The target is an outer membrane protein beta-barrel domain-containing protein from Vibrionaceae.

Target sequence: MKKALLLLPLLLSSTAFAGNHQIGFGIGGGSTDGPNDWSDSGFAGKIDYAYQFHPNFAAEIGYAGVAGMTSNIVTTVLGTTKQEVQYSTGFVGLKAGVSPVSFLNLYVVGGANYSDVEKTYTPSGGTERTDSHTGLHPYYGAGTELVFFSTVGLNLEYRKFVLADDFESDVVFAGMNIKF

Starting minibinder sequence: NHHHLKEEVERTRREALEAFDEYVAAAKELIDVLADGDSSDEEIARAFERYGEKNFKTAVAFIRYIEAKRRLRNQ

Computed backbone of the complex, before any changes:
């Protein structure tokens, strides 16, 4: 009888914060690499929504991108050719996680992303050119989240996006999740 | 149109850098508040709100900068 009375307040506390919805956002940095020594790095942004349909699983949808910076020389026999790669991607997938303790979530993500990869280069003595490619490819990642007040999470996550035109990107995001 | 798009790229870049500077300040404040064992729940909540606001603002600013560059490059 007394143990059942103690469980009721605990169950009510669990259900009092029964939101299954999450809006997340984050910033970070990433690298984007492709064939023929294409490589760039830059600042990253992400915004996402997730719906928790199981204690360990959520569906997610989001948008992310990495701004490019001229970082490398692509080709030259006699001169310098600058290159820049940037992308944006819309993604849909699943998040799977466990909570070893009440304030800590460990999770993985995976799904499909539709990317737009833009390559920009200036041939020696030439005019800047931009090529754009789109495609649907997989992504995956892993992260950790510290939960405060049952409503706010601080997260640090790594994602790998397979991109169009045989590019791929590794990105680290630091962000916040709002649960409601 | 081309000059307007270049100005937009420059503006969005500047706005993204400014938002990032504000985010760094909010992140430092949050760390300080969480590390201080005497912080009140209200102080902690306010620090989280500022961190979230500046993080979201910066994420959007980075995305706007990417989009501005895309518009310039497409015409």
């Amino acid at each position: 009888m007394k143990k059942a009375l103690l469980l009721l307040p605990l169950l009510l506390s669990s259900t009092a914060f029964a939101g299954n919805h999450q809006i997340g956002f984050g910033i970070g940095g990433g690298s984007t690499d492709g064939p023929n020594d294409w490589s760039d790095s830059g600042f990253a942004g992400k915004i996402d929504y997730a719906y928790q349909f199981h204690p360990n699983f959520a569906a997610e949808i989001g948008y992310a991108g990495v701004a490019g910076m001229t970082s490398n020389i692509v080709t030259t026999v006699l001169g310098t050719t600058k290159q820049e790669v940037q992308y944006s991607t819309g993604f849909v997938g699943l998040k799977a996680g466990v909570s070893p303790v009440s304030f800590l979530n460990l999770y993985v993500v995976g799904g499909a992303n539709y990317s737009d990869v833009e390559k920009t280069y200036t041939p020696s003595g030439g005019t800047e050119r931009t090529d754009s490619h789109t495609g649907l490819h997989p992504y995956y990642g892993a992260g950790t989240e510290l939960v405060f007040f049952s409503t706010v999470g601080l997260n640090l996550e790594y994602r790998k996006f397979v991109l169009a035109d045989d590019f791929e990107s590794d990105v680290v995001f630091a962000g916040m999740n709002i649960k409601f | 149109n081309h000059h307007h798009l270049k100005e937009e790229v420059e503006r969005t870049r500047r706005e993204a850098l400014e938002a990032f500077d504000e985010y760094v300040a909010a992140a430092k404040e949050l760390i300080d508040v969480l590390a201080d064992g005497d912080s009140s729940d209200e102080e902690i909540a306010r620090a989280f709100e500022r961190y979230g606001e500046k993080n979201f603002k910066t994420a959007v600013a980075f995305i706007r900068y990417i989009e501005a560059k895309r518009r310039l490059r497409n015409q």

All structures and binding outcomes here are computed predictions, not measurements.

Tyr51Phe, in the binder's second helix, appears to impair predicted binding severely. The tyrosine lies against target Leu154 and Met176, and with phenylalanine in its place the binder cannot be positioned reliably. Only a hydroxyl is removed, which suggests that this group matters, although no hydrogen bond explains why. The starting design remains the reference, the best design so far and the basis for the next variant.

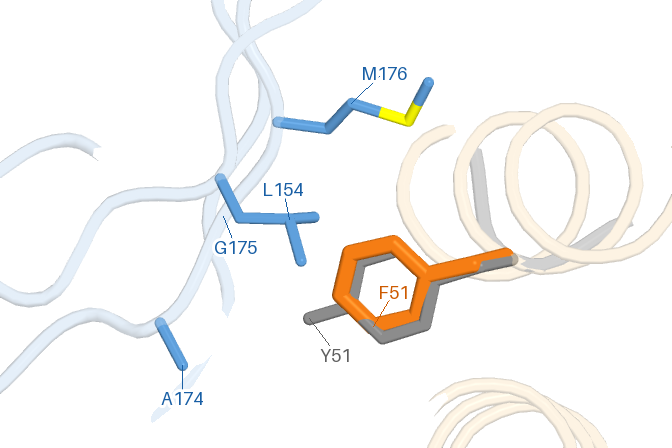
Tyr51Phe beside target Leu154 and Met176, with the old side chain in gray, the new one in orange and target residues in blue. The close-ups each come from a single predicted structure, whose polar contacts are dashed; the text follows the consensus of the predictions, so the two can differ.

For Phe48Trp, also in the second helix, predicted binding moves sharply downward. Binder Phe48 sits in a hydrophobic patch formed by target Phe148, Phe149, Val152, Leu154 and Met176, whereas the tryptophan variant yields no trustworthy complex. The larger double ring is probably more than this patch can accommodate. Phe48 stays.

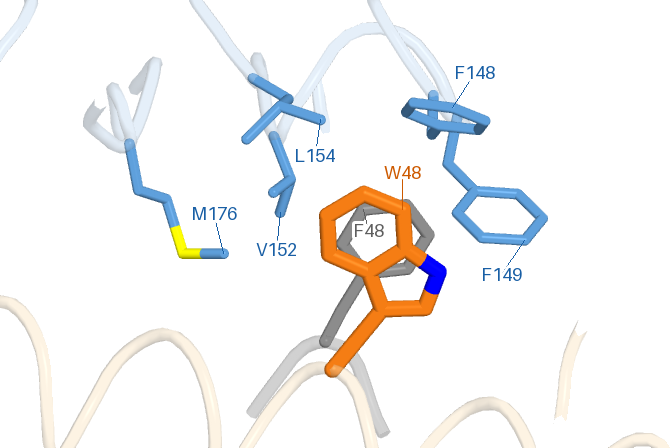
Phe48Trp with target Phe148, Phe149, Val152, Leu154 and Met176.

With Ile63Thr in the second helix, the binder is predicted to hold the target far more loosely. The isoleucine packs against target Ile47 and Tyr63, while the smaller, polar threonine finds no lasting contact. Nearby, binder Phe62 trades target Ile27 and Ala44 for Met69, and binder Ile66 loses target Val66. A hydrophobic side chain here seems to seat this whole stretch of helix, and the reference keeps it.

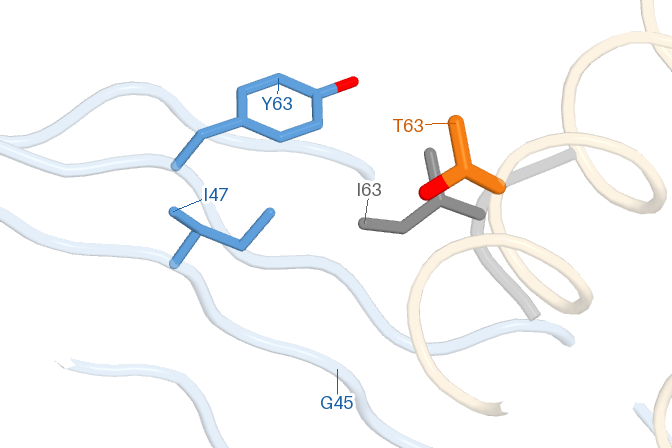
Ile63Thr with target Gly45, Ile47 and Tyr63.

Adding Leu30Val to the first helix is expected to make binding much weaker. Leucine reaches target Leu154, but valine, one carbon shorter, makes no consistent contact. Packing is also lost between binder Ile44 and target Phe149, and between binder Arg70 and target Glu118. Lost reach is the likely cause, perhaps compounded by valine's poorer fit in helices. The mutation is dropped.

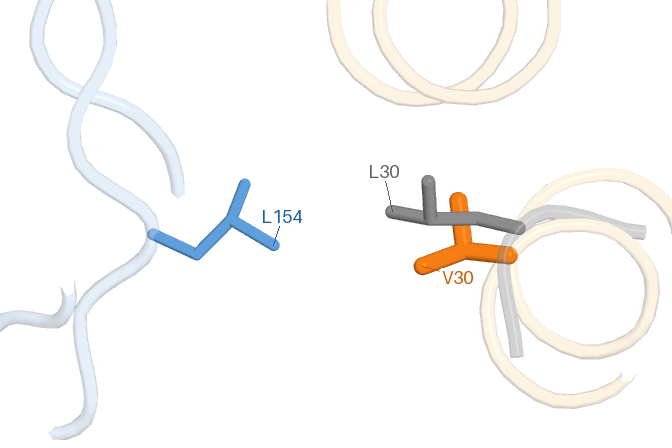
Leu30Val with target Leu154.

Predicted affinity after Gly52Arg is greatly reduced. This second-helix glycine only grazes target Phe25 and Met176, and the arginine variant has no dependable bound arrangement. A long, charged side chain plausibly has nowhere to go where the helix passes close to a nonpolar surface. The reference is unchanged.

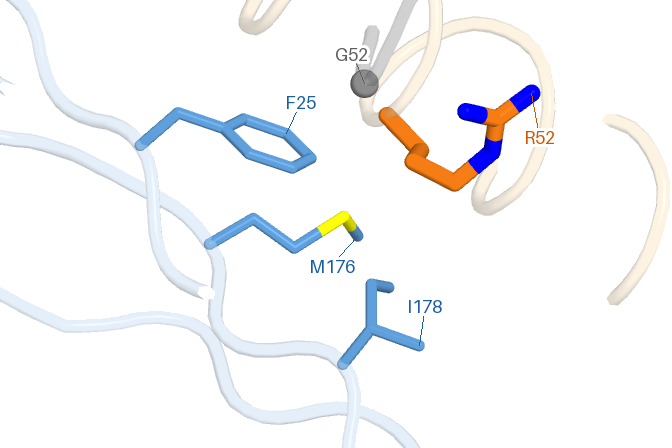
Gly52Arg with target Phe25, Met176 and Ile178.

Gly52Ala, at the same site, appears to weaken modelled binding greatly. The added methyl turns a glancing approach into packing against target Met176, but binder Ile44 loses target Phe149, and binder Lys69 loses its links to target Gly68 and Glu84. Together with the arginine result, this suggests that even a small side chain disturbs how the helix lies. Glycine stays.

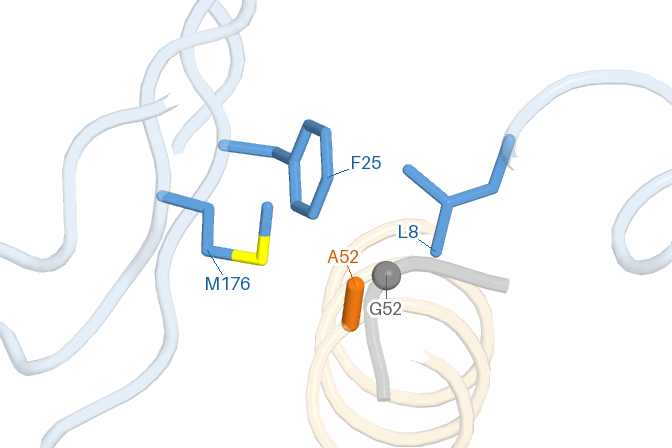
Gly52Ala with target Leu8, Phe25 and Met176.

Phe56Met, one turn along the helix, sends predicted binding steeply downward. Methionine still touches target Phe25, as the phenylalanine does, but the binder shifts. Its first helix picks up target Met69 and Phe43, while its Ile44 and Phe48 leave target Phe149 and its Tyr51 leaves target Met176. A flexible chain may not fix the binder's position as an aromatic ring does. The mutation is not kept.

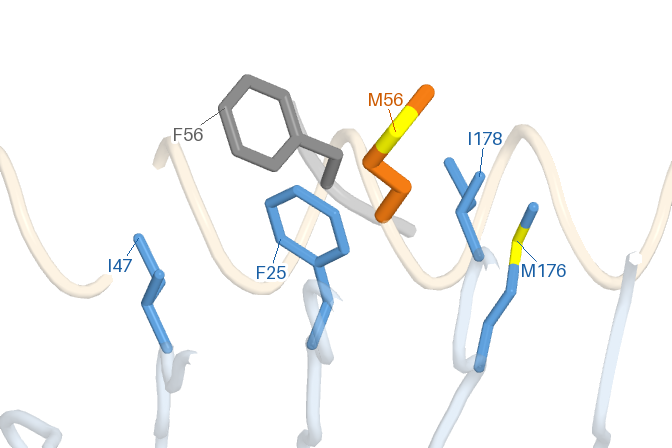
Phe56Met with target Phe25, Ile47, Met176 and Ile178.

The variant carrying Ala59Met is predicted to bind more loosely than the reference. The alanine, midway along the second helix, skims target Gly26, Ile27, Gly45 and Lys46, and methionine packs against Ile27. That added contact does not explain the decline, though a long side chain may be awkward to fit so near the target's strands. Alanine is retained.

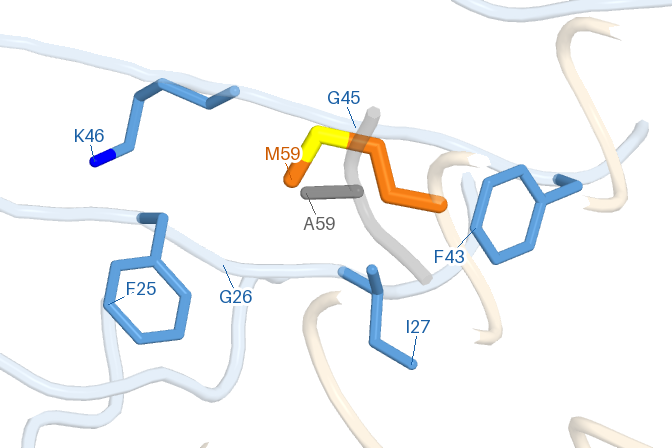
Ala59Met with target Gly26, Ile27, Gly45 and Lys46.

Introducing Phe56Asn is expected to make binding far weaker. Asparagine stays against target Phe25, and binder Ala59 and Val60 now meet that ring too. However, binder Asn55 moves from it to target Gly175, and binder Ile44 and Tyr51 lose target Phe149 and Met176, respectively. A small polar amide is probably a poor substitute for ring-to-ring packing, and Phe56 stays.

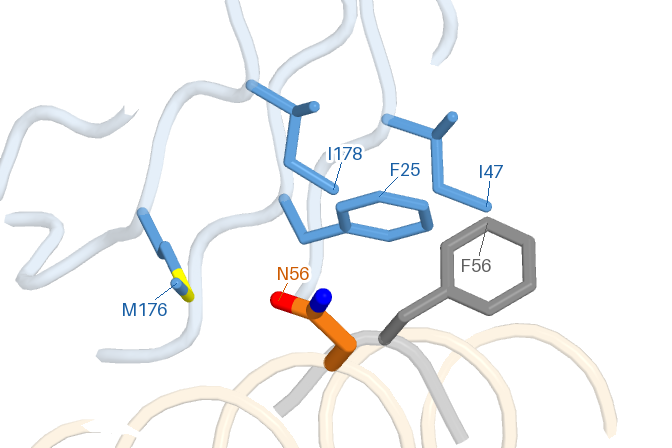
Phe56Asn with target Phe25, Ile47, Met176 and Ile178.

Computed affinity is reduced after Tyr23Trp in the first helix. Both side chains rest on target Ile27, so the contacts leave the loss unexplained. The larger ring gains no new partner, and the reference keeps tyrosine.

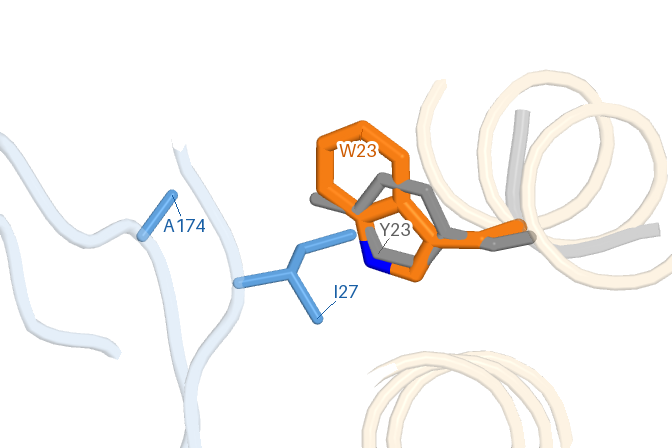
Tyr23Trp with target Ile27 and Ala174.

Lys69Tyr, late in the second helix, appears to impair predicted binding heavily. The lysine forms a salt bridge with target Glu84 and hydrogen bonds to target Gln86 and the Gly68 backbone. Tyrosine still packs against Gln86, but its only hydrogen bond is to Glu84. Binder Arg73 also loses its salt bridge to that glutamate, and some distant hydrophobic packing goes. This acidic site seems to need the positive charge, and lysine remains.

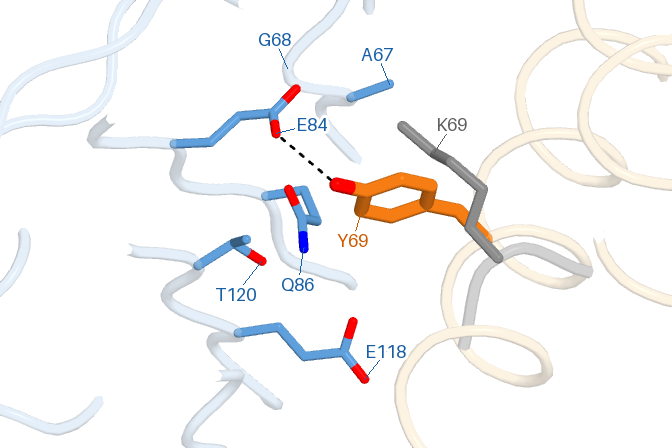
Lys69Tyr with target Gly68, Glu84 and Gln86.

For Phe56Ser, the direction of predicted binding is strongly downward. Serine keeps contact with target Phe25, yet the binder moves, taking its Ile44 and Phe48 off target Phe149 and its Tyr51 off target Met176. Methionine, asparagine and serine all touch Phe25 and all fare badly, which points to the size and shape of the aromatic ring as what counts. The reference stands.

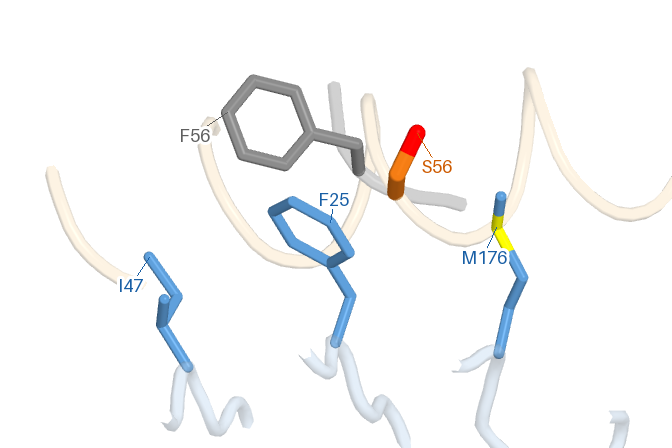
Phe56Ser with target Phe25, Ile47 and Met176.

With Ile66His in the second helix, the modelled binder grips the target much more loosely. Isoleucine covers target Gly65, Val66 and Ala67. Histidine instead packs against target Gly65, Gln86, Tyr87 and Ser88 and hydrogen bonds to the Val66 backbone, while binder Lys69 loses its hydrogen bond to Gln86. The polar ring may intrude on that network and cover the nonpolar surface less well. Isoleucine is kept.

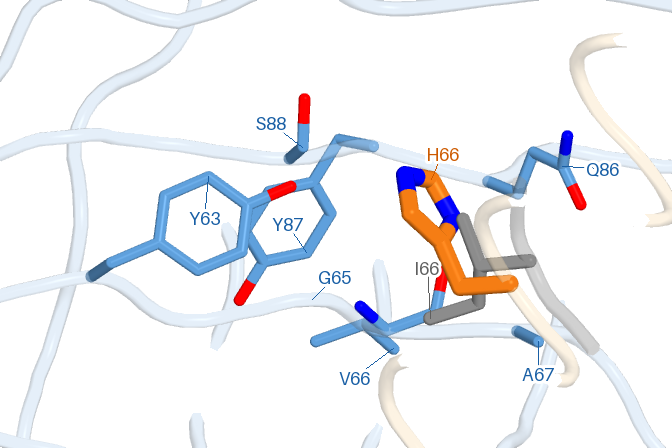
Ile66His with target Gly65, Val66, Ala67, Gln86, Tyr87 and Ser88.

Adding Arg70Lys near the end of the second helix is expected to make binding tighter. Arginine forms salt bridges with target Asp116 and Glu118 and a hydrogen bond to target Ser88. Lysine keeps the Asp116 bridge and the packing against Glu118, and binder Asn55 gains a hydrogen bond to the backbone of target Gly26. The local contacts do not explain the gain, though a slimmer cation may let the helix settle better. This variant becomes the reference.

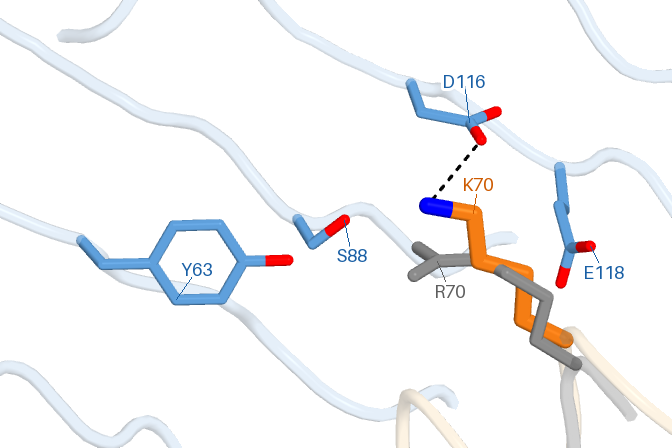
Arg70Lys with target Ser88, Asp116 and Glu118.

Predicted affinity after Asn74Arg, at the binder's C-terminal tip, is improved. Asparagine offers a hydrogen bond to target Glu118, whereas arginine forms salt bridges with both Glu118 and Asp116. The longer, charged side chain plausibly suits this acidic pair well enough to outweigh the loss of the bond between binder Asn55 and target Gly26. The reference now carries Arg70Lys and Asn74Arg.

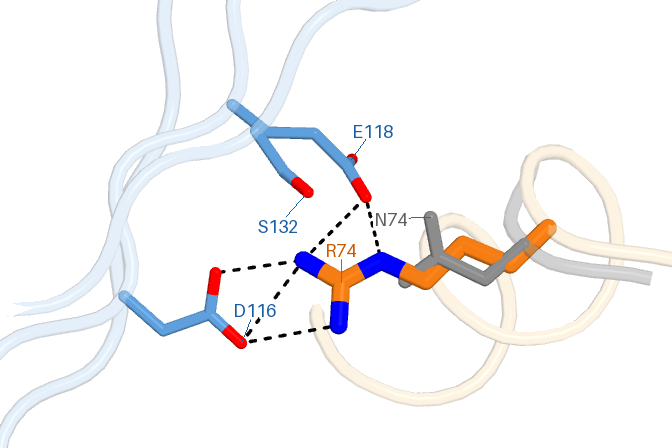
Asn74Arg with target Asp116, Glu118 and Ser132.

Tyr51His appears to impair computed binding relative to this reference. Histidine only brushes target Leu154 and Met176, where tyrosine packs against both. Taken with the phenylalanine variant, this suggests that the site favors both the full-sized ring and its polar tip. Tyr51 stays.

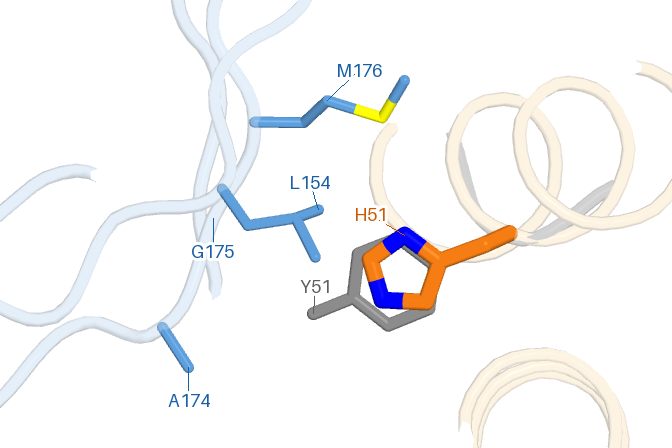
Tyr51His with target Leu154, Ala174, Gly175 and Met176.

Glu67Asp, in the second helix, moves predicted binding in no clear direction. Glutamate hydrogen bonds to target Tyr63, and the shorter aspartate has no stable partner on the target. That bond therefore seems to contribute little. The mutation is not carried forward.

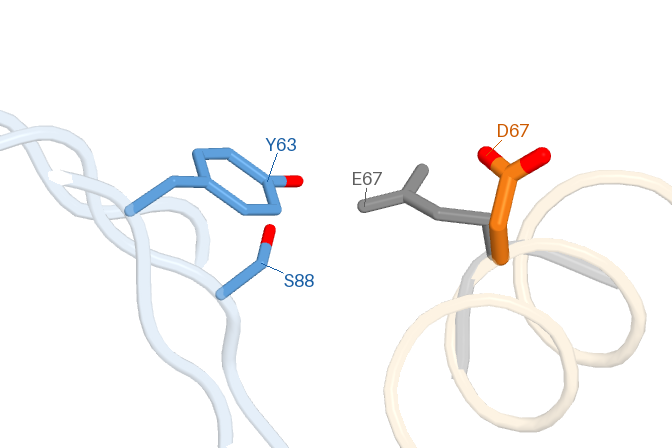
Glu67Asp with target Tyr63 and Ser88.

With Phe48Leu, the binder is predicted to bind more tightly than the reference. Leucine keeps the phenylalanine's contacts with target Phe148, Phe149 and Leu154, and exchanges target Val152 for Met176, which binder Tyr51 gives up. Binder Asp41 and Ala45 now reach target Phe149, and binder Ile44 reaches target Phe148. A smaller hydrophobic side chain probably lets the start of the second helix draw closer, consistent with the poor result for tryptophan. The mutation is kept.

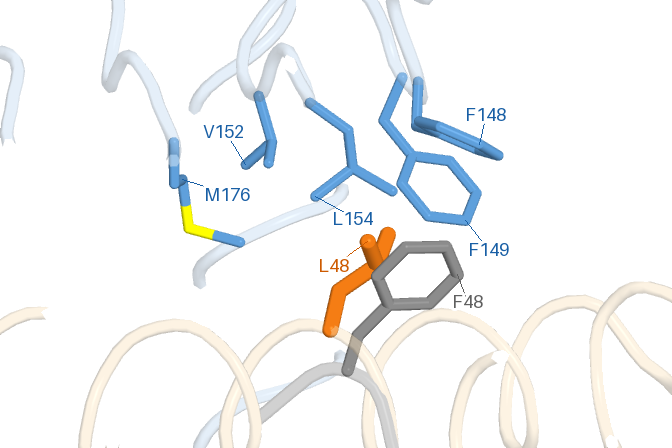
Phe48Leu with target Phe148, Phe149, Val152, Leu154 and Met176.

The best design overall combines Phe48Leu, Arg70Lys and Asn74Arg. It is predicted to bind far better than the starting design, and its interface is modelled with confidence.

Final sequence: NHHHLKEEVERTRREALEAFDEYVAAAKELIDVLADGDSSDEEIARALERYGEKNFKTAVAFIRYIEAKKRLRRQ

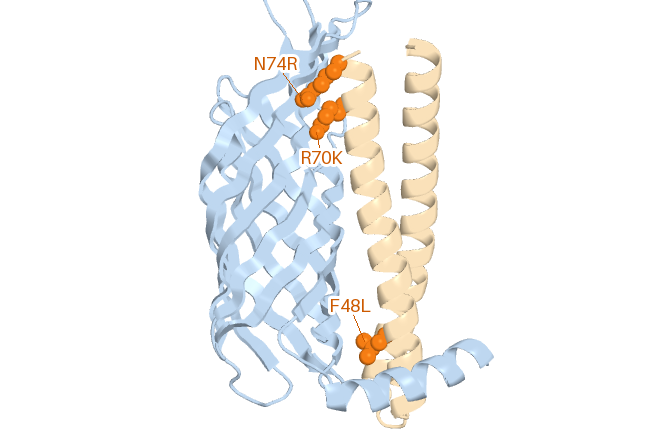
The whole final complex, with the target in pale blue, the binder in pale orange and the mutated side chains Leu48, Lys70 and Arg74 as orange spheres.

The predictions favor a binder that lays its second helix closely along the target's strands, hydrophobic at one end and positively charged at the other. At the target patch around Phe148, Phe149, Leu154 and Met176, they prefer leucine to an aromatic ring at binder position 48, along with leucine's reach at 30 and tyrosine at 51. Through the middle, they favor binder Phe56 against target Phe25, binder Tyr23 against target Ile27, and isoleucines at binder positions 63 and 66. Small residues matter here too, with glycine preferred at binder position 52 and alanine at 59. At the charged end, they favor binder Lys69 facing target Glu84, and binder Lys70 and Arg74 facing the target's Asp116 and Glu118 pair. Binder position 67 accepts either acidic residue.

The changes to avoid, on these predictions, are added bulk at binder positions 23, 48, 52 and 59, shorter side chains at 30 and 51, loss of the ring at 56, polar replacements at 63 and 66, and loss of the charge at 69. A new local contact is not enough to recommend a mutation, since several variants gain one and still have weaker predicted binding.